Reading a nanobody interface on a bacterial toxin, one mutant at a time

The target is a toxin protein from bacteria; the chain used here may be a single domain of it. Target sequence: MSEFDWNDEKNLFLEKTRGIGFEDVVFHIHNGDVLDVIRHPDKDRYPNQNIIILNVEGYVYLVPYVKEKGTRFLKTIIPSRKATREYLA

The binder is a nanobody, a single antibody domain that grips mainly through three loops, CDR1, CDR2 and CDR3. Starting binder sequence: QVQLVESGGGLVQAGDSLRLSCAASGRTSRINAMAWFRQAPGKEREFVAAINLRRGSTYYADSVRGRFTISKDNAKNTVNLRMNSLKSEDTAIYYCAAQATEEDSSGEPTSEEVYWGQGTQVTVSS

Modelled complex:
């Protein structure tokens, strides 16, 4: 089982439109750049999701994921102005 | 959720032009970007073009730059792909994709999904 997995088409979409992909996320996780891991605040819509709060070179990204049989399946990579203020200000 | 319907595909000759359309319906207010991907027989799905719906910024694969144009029609939640100077290598099923975020009460995005259409066939004969 891989430690992380993701949808390849989503990864390509993110790389092209946002300039960051899941390989970058994995690099920063292993680099010790995780600031927090929280339960997704919308438990009704996303009852099984957690969010990695990730520092990427001074800007914070939210990385929602679900855990499937020991693998963290990464769902998306969301830049967060609010979390940047809260965690890095 | 979000439903996407592609149209405009067909059989054309090399050098011809086509215009593909992708109409979004459902919960469309949170769509922030739309894109076209394609998949040729025996190949992996590949990126073609994308547009950021807020800024209007466009992005293209190198193989289509200068020949294809992505644009939006804000009044209809529709994104178009105008394809000029078509080549046999452009033969593929073309898929529309839309990226949509959900924001909390403070306007902070907390989730994001990509929705896909079922595809439209483009065949370019030599």
């Amino acid at each position: 089982m891989s430690e992380f997995d993701w949808n390849d088409e989503k990864n390509l979409f993110l790389e092209k439109t946002r300039g960051i992909g899941f390989e970058d996320v994995v690099f920063h996780i292993h680099n010790g750049d995780v600031l927090d891991v929280i339960r997704h605040p919308d438990k009704d819509r996303y009852p099984n999701q957690n969010i990695i709060i990730l520092n990427v070179e001074g800007y914070v990204y939210l990385v929602p994921y679900v855990k499937e049989k020991g693998t963290r399946f990464l769902k998306t990579i969301i830049p967060s102005r609010k979390a940047t203020r809260e965690y890095l200000a | 959720q979000v439903q996407l319907v592609e149209s405009g595909g067909g059989l054309v000759q090399a050098g011809d032009s086509l215009r593909l359309s992708c109409a979004a319906s459902g919960r469309t207010s949170r769509i922030n970007a739309m894109a076209w991907f394609r998949q040729a027989p025996g190949k992996e799905r590949e990126f073609v073009a994308a547009i950021n719906l807020r800024r209007g910024s466009t992005y293209y694969a190198d193989s289509v730059r200068g020949r294809f144009t992505i644009s939006k029609d804000n009044a209809k939640n529709t994104v178009n792909l105008r394809m000029n100077s078509l080549k046999s290598e452009d033969t593929a099923i073309y898929y529309c994709a839309a990226q949509a975020t959900e924001e909390d009460s403070s306007g902070e995005p907390t989730s994001e999904e990509v929705y896909w259409g079922q595809g439209t066939q483009v065949t370019v004969s030599s």

Residues are numbered sequentially along each chain, so binder numbers don't follow an antibody numbering scheme. All structures and all verdicts on binding below come from computation, and nothing has been measured in a laboratory.

The site on the target has a greasy part and a polar, charged part. On its helices, target F13 and L12 offer hydrophobic surface, with charged E9, K10, K16 and R18 close by. Loops add H40, R45, Y46, T76 and I78, and K82 lies on another helix. In the starting model, binder A33, A35, A97 and Q99 pack against target F13, while framework residues F37 and F47 reach target L12. Further along CDR3, binder E102 forms a salt bridge with target R45, S111 hydrogen-bonds to target Y46, and E112 pairs with target K10 and R18. Each mutant below is compared with the reference, meaning the best design so far, which at first is the starting design.

The first mutant carries three replacements: A35M, E108W and S111W. In the reference, A35 packs on target F13, E108 hydrogen-bonds to target S80 and also touches K82, and S111 hydrogen-bonds to and packs on target Y46. What happens when all three side chains grow at once?

Prediction: the mutant is predicted to bind worse, and the reference stays as it is. The model gives no reliable placement for the new side chains, so there are no new contacts to interpret. The added bulk may be hard to fit, but the three replacements can't be told apart.

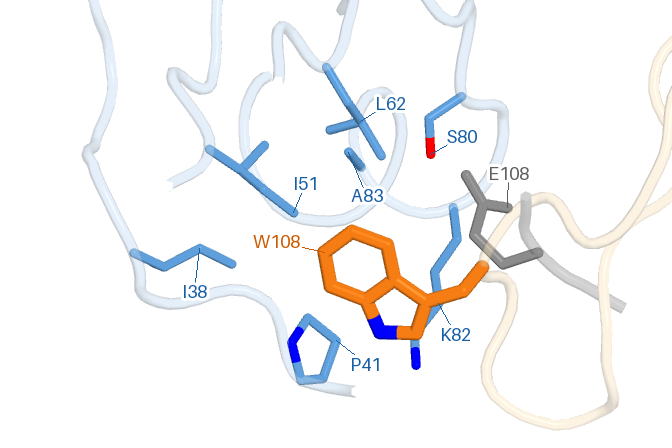
The E108W replacement, with the old side chain in gray, the new one in orange and target residues I38, P41, I51, L62, S80, K82 and A83 in blue. The close-ups each come from a single predicted structure, whose polar contacts are dashed; the text counts only contacts that most of the models share.

Next comes Y59T, in CDR2. Y59 makes only slight contact with target K16 and T17. Does it matter if this large aromatic ring becomes a small polar side chain?

Prediction: binding is predicted to be about the same, so Y59 stays in the reference. T59 still grazes K16, and the backbone of binder E112 gains a hydrogen bond to target K10. The likely reason for the small effect is that the ring had little contact to lose.

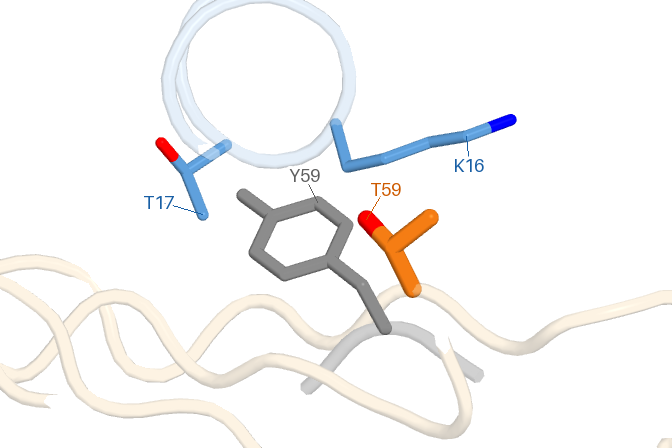
The Y59T replacement beside target residues K16 and T17.

The next mutant returns to position 111 in CDR3 with S111G. The serine hydrogen-bonds to target Y46 and packs on it. Can the interface do without that side chain?

Prediction: this replacement is predicted to impair binding, and S111 is kept. The new interface isn't modelled with confidence, so its contacts can't be read. One plausible reason is that glycine has no side chain with which to replace the serine's hydrogen bond.

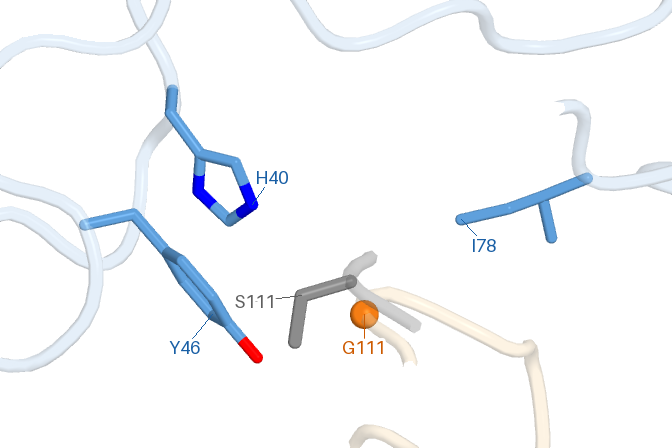
The S111G replacement near target residues H40, Y46 and I78.

Now consider Q99I, also in CDR3. Q99 is polar, yet it packs on the aromatic ring of target F13. Would a greasy, branched side chain suit this spot?

Prediction: the mutant is predicted to bind better, and I99 enters the reference. I99 packs on target F13 and now on L14 as well. Elsewhere, binder R45 gains a salt bridge with target E9, binder D104 meets target P41, and binder E108 meets target L62. The gain probably reflects a better match between a hydrophobic side chain and a hydrophobic patch.

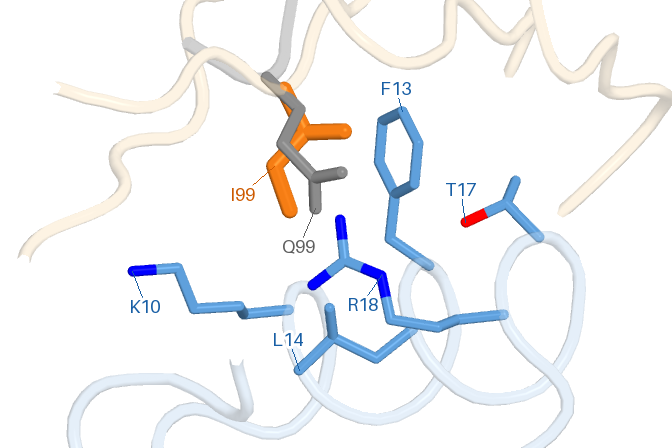
The Q99I replacement, with target residues K10, F13, L14, T17 and R18.

The V114M replacement lies near the end of CDR3. V114 packs on target K10 and F13. What might a longer, more flexible hydrophobic side chain do here?

Prediction: it is predicted to improve binding, so M114 joins I99 in the reference. M114 keeps both contacts and adds target E9. Around it, binder F37 moves its contact from target F13 to E9, and binder T110 loses its contact with target I51. The extra length of methionine likely lets it cover more of the helix.

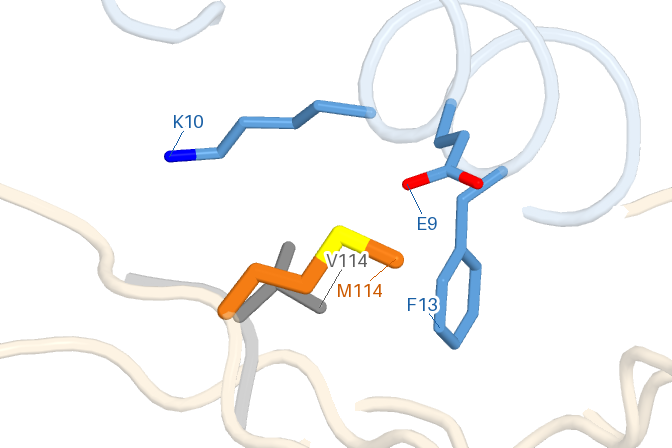
The V114M replacement against target residues E9, K10 and F13.

Three replacements come together in the next mutant: A33S, T110I and E112D. A33 packs on target F13 and T17. T110 packs on target P41, and its backbone hydrogen-bonds to H40. E112 forms a salt bridge with target R18, hydrogen-bonds to T76 and packs on T76 and I78, while its backbone hydrogen-bonds to K10. Do these fairly modest changes add up to anything?

Prediction: the mutant and the reference are predicted to bind about equally well, and none of the three is carried forward. S33 keeps F13 but loses T17. I110 keeps its backbone bond and packs on H40 instead of P41. D112 keeps its polar partners but no longer touches I78. Elsewhere, the salt bridge between binder R45 and target E9 disappears, as does the S111 hydrogen bond to Y46. Gains and losses may cancel, but the individual effects remain hidden.

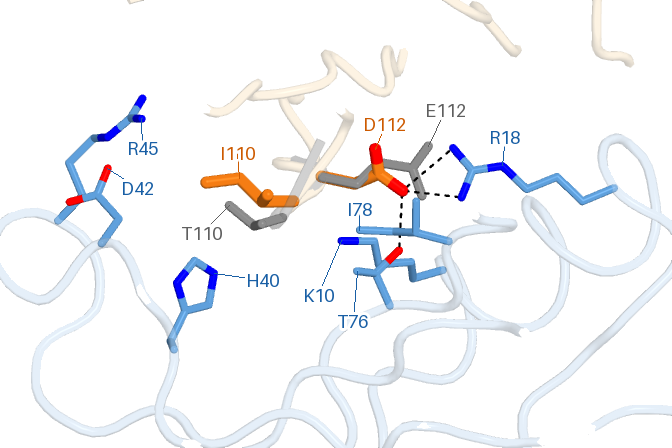
The E112D and T110I replacements, with target residues K10, R18, H40, D42, R45, T76 and I78.

Consider next A35L on its own. A35 is a small residue packed on target F13. Since F13 is hydrophobic, would a larger hydrophobic side chain grip it more firmly?

Prediction: the mutant is predicted to bind worse, and A35 stays. L35 still packs on F13, but neighboring contacts go: binder A33 with target T17, R45 with E9, and F47 with L12. A likely reason is size, with the bulkier side chain disturbing residues around it.

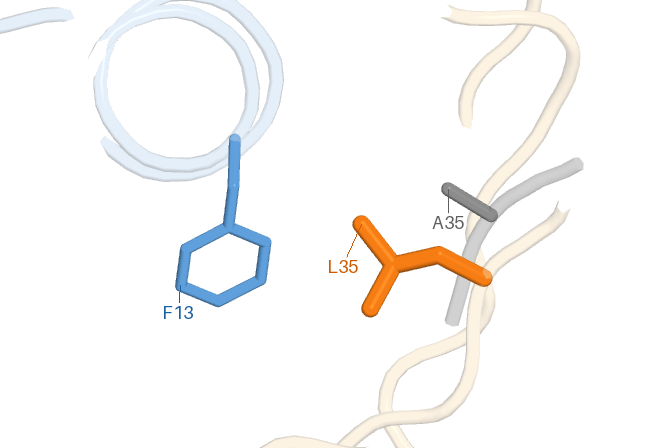
The A35L replacement beside target residue F13.

In CDR1, N32 only grazes target R18. The next mutant has N32F. Is a broad aromatic ring useful above this charged residue?

Prediction: there is no clear change in predicted binding, so N32 remains. F32 does pack on target T17 and R18, yet the added contact brings no predicted gain. The contacts don't explain why.

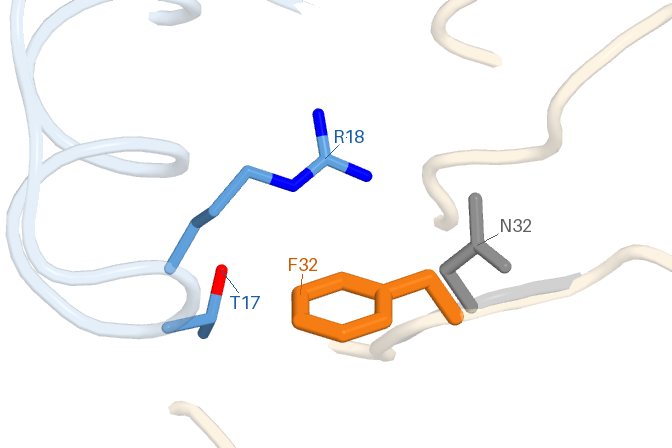
The N32F replacement near target residues T17 and R18.

Two replacements follow, A33S and E108D. A33 packs on target F13 and T17, and E108 packs on target K82. Would a touch of polarity at one position and a shorter acid at the other make a difference?

Prediction: binding is again predicted to be about level with the reference, which is unchanged. S33 keeps F13 but not T17, while D108 gains a salt bridge with K82. Binder F37 also regains contact with F13. The new charge pairing may be offset by the lost contact, though the pair of replacements can't be separated.

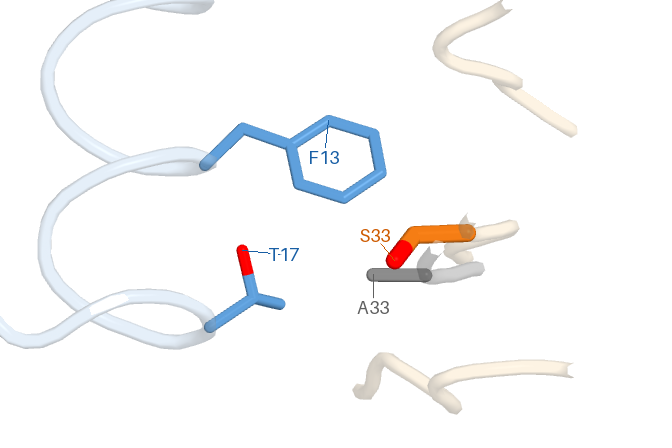
The A33S replacement, with target residues F13 and T17.

Back at position 32, the next replacement is N32H. The asparagine still does no more than graze target R18. Could histidine find a better partner?

Prediction: the mutant is predicted to match the reference, and N32 stays once more. H32 has no steady contact with the target. With so little contact before or after, a small effect is unsurprising.

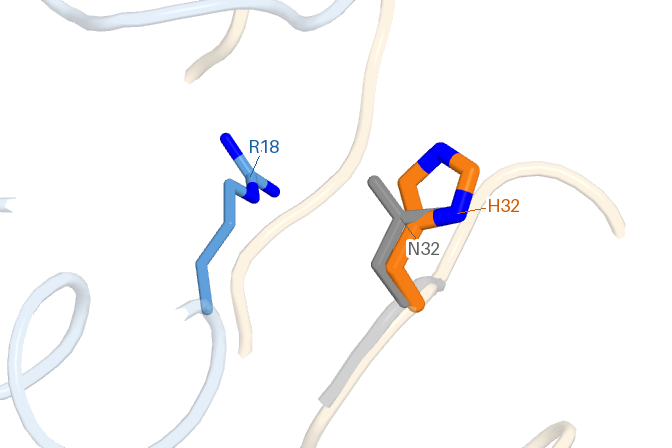
The N32H replacement near target residue R18.

The E103Y replacement is in CDR3, where E103 has no steady contact with the target. Could a large aromatic side chain create one?

Prediction: no difference is predicted, and E103 is retained. Y103 finds no steady contact either, and binder T110 loses its packing on target P41. The side chain probably points at too little of the target to matter.

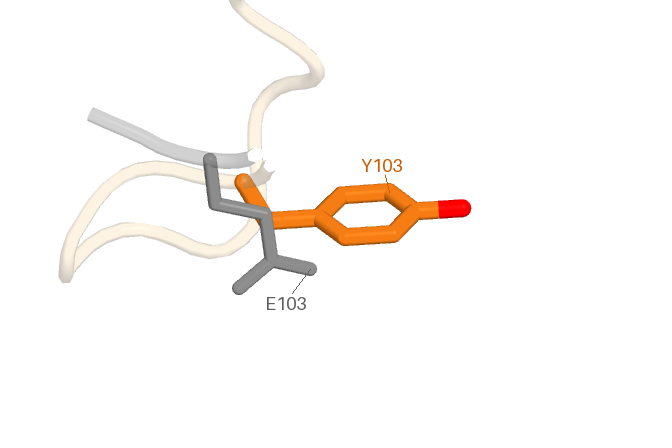
The E103Y replacement, with no target residue close enough to be drawn.

Another triple mutant combines A35S, S111A and E113K. A35 packs on target F13. S111 and E113 both hydrogen-bond to target Y46, and S111 packs on it too. What follows when both of those hydrogen bonds are put at risk together?

Prediction: the mutant is predicted to bind about as well as the reference, which doesn't change. S35 still packs on F13. A111 and K113 both pack on Y46 without hydrogen-bonding to it, while binder E102 gains a hydrogen bond to that same tyrosine. This new bond may partly compensate, but the separate effects are unknown.

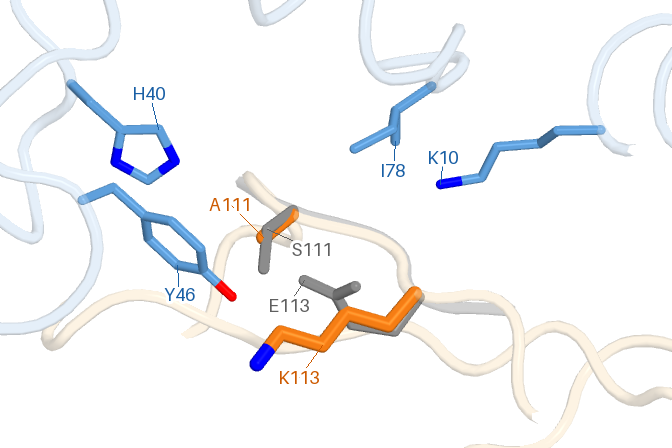
The S111A and E113K replacements around target residues K10, H40, Y46 and I78.

The next mutant pairs E102V with S111N. E102 forms a salt bridge with target R45, and S111 hydrogen-bonds to and packs on target Y46. One replacement removes a charge; the other lengthens a polar side chain. Which way does the balance tip?

Prediction: together they are predicted to improve binding, and V102 and N111 both enter the reference. V102 packs on R45 without the salt bridge. N111 hydrogen-bonds to target H40 and Q49, and packs on Y46 and P64. Two other contacts vanish, T110 with P41 and M114 with E9. The new polar contacts of N111 could well contribute, but the model doesn't show how much each replacement adds.

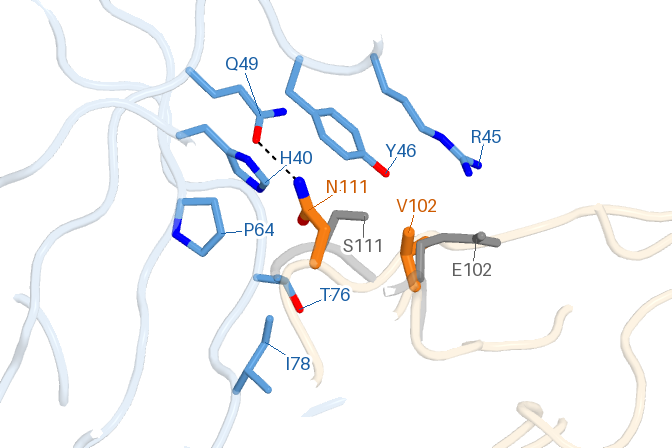
The S111N and E102V replacements, with target residues H40, R45, Y46, Q49, P64, T76 and I78.

Position 111 is tested again with N111Y. The asparagine now in the reference hydrogen-bonds to target H40 and Q49 and packs on Y46 and P64. Can tyrosine, larger but still able to hydrogen-bond, do as well?

Prediction: the mutant is predicted to bind far worse, and N111 is kept. Y111 packs on H40 and Y46 and hydrogen-bonds to R45, but the bonds to H40 and Q49 are gone. The ring is probably too large for a place that suits a compact polar group, although the contacts alone don't account for so large a drop.

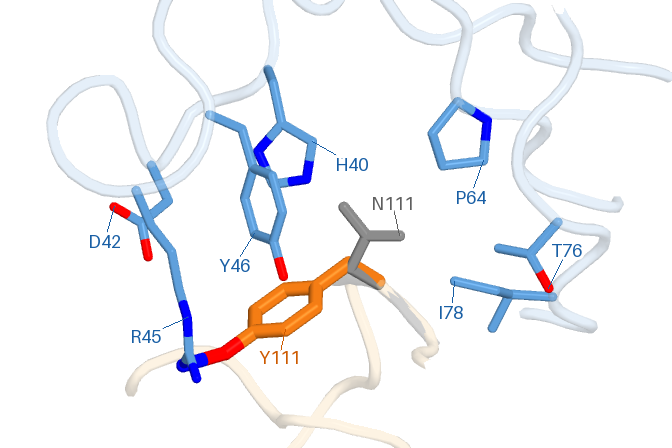
The N111Y replacement among target residues H40, D42, R45, Y46, P64, T76 and I78.

E112D now appears by itself. E112 has a salt bridge with target R18, a hydrogen bond to T76, packing on T76 and I78, and a backbone hydrogen bond to K10. Does shortening the side chain while keeping its negative charge help or hurt?

Prediction: it is predicted to bind better, and D112 joins the reference. D112 forms salt bridges with both K10 and R18, and keeps its contacts with T76 and I78. The backbone bond to K10 is lost, as is a hydrogen bond from the side chain of binder N52 to the backbone of target T17. The likely benefit is one acid paired with two basic residues. The same replacement made no clear difference earlier, when it came with two others in a different reference.

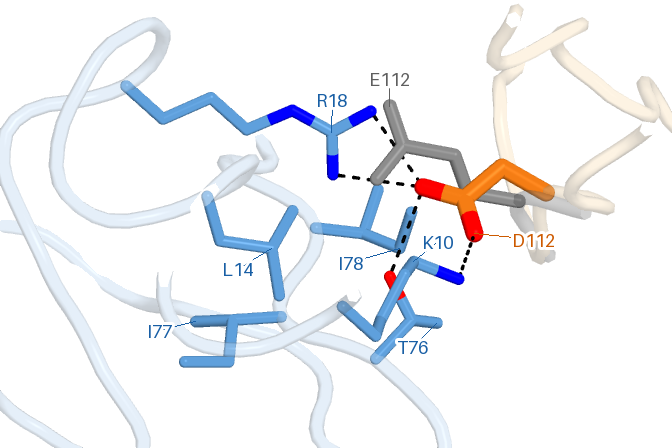
The E112D replacement, with target residues K10, L14, R18, T76, I77 and I78.

Consider now N32D, P109V and T110I together. N32 grazes target R18, P109 packs on target I78, and the backbone of T110 hydrogen-bonds to target H40. What might a new negative charge and two hydrophobic side chains do?

Prediction: the trio is predicted to improve binding, and all three replacements are carried forward. D32 forms a salt bridge with R18, V109 still packs on I78, and I110 keeps its backbone bond while also packing on H40. M114 regains E9, but V102 loses R45, D112 loses I78, and E113 loses a salt bridge with R45. Opposite charges at D32 and R18 offer a plausible reason, but the gain can't be assigned to any one replacement.

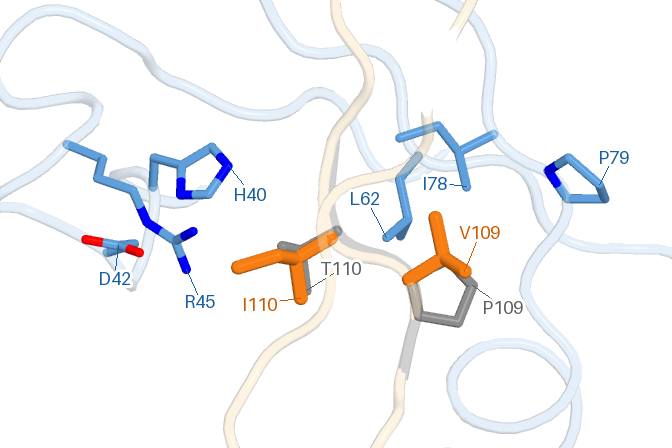
The T110I and P109V replacements, with target residues H40, D42, R45, L62, I78 and P79.

The last reference is therefore the best design overall, and it is predicted to bind far better than the starting one. It differs by N32D, Q99I, E102V, P109V, T110I, S111N, E112D and V114M. Final binder sequence: QVQLVESGGGLVQAGDSLRLSCAASGRTSRIDAMAWFRQAPGKEREFVAAINLRRGSTYYADSVRGRFTISKDNAKNTVNLRMNSLKSEDTAIYYCAAIATVEDSSGEVINDEMYWGQGTQVTVSS

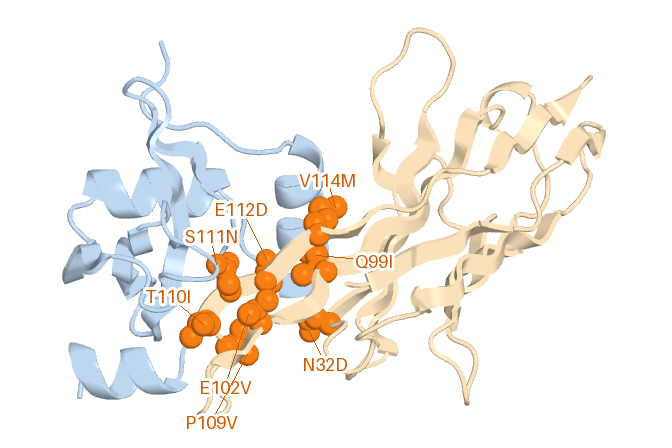
The whole final complex, with the target in pale blue, the binder in pale orange and the side chains that differ from the start shown as orange spheres.

What does this target want from a binder? Around target F13, the predictions favor hydrophobic side chains at binder positions 99 and 114, where isoleucine and methionine each helped on their own. They also favor a small residue at 35: leucine alone was unfavorable, methionine appeared in an unfavorable trio, and serine was tolerated in a mixed mutant. Alanine at 33 works, and serine there made no clear difference in two combinations.

Facing the basic residues K10 and R18, the predictions favor an acid at 112, with aspartate better than glutamate when tested alone. Aspartate at 32 also pairs with R18 in the final model, whereas phenylalanine and histidine there brought no gain. Its own share of the benefit remains uncertain.

Position 111 calls for a compact polar side chain, and asparagine is the choice the predictions favor, though it arrived with E102V. Glycine and tyrosine are best avoided there; alanine was tolerated only alongside other changes. At 109 and 110, valine and isoleucine belong to a favorable trio, but neither is proven alone. Position 108 can hold an acid near target K82, while tryptophan there was part of an unfavorable trio. Positions 59 and 103 seem to matter little, judging from the single replacement tried at each. The broader lesson is to match greasy with greasy and acid with base, and not to assume that a larger side chain or an extra contact will improve predicted binding.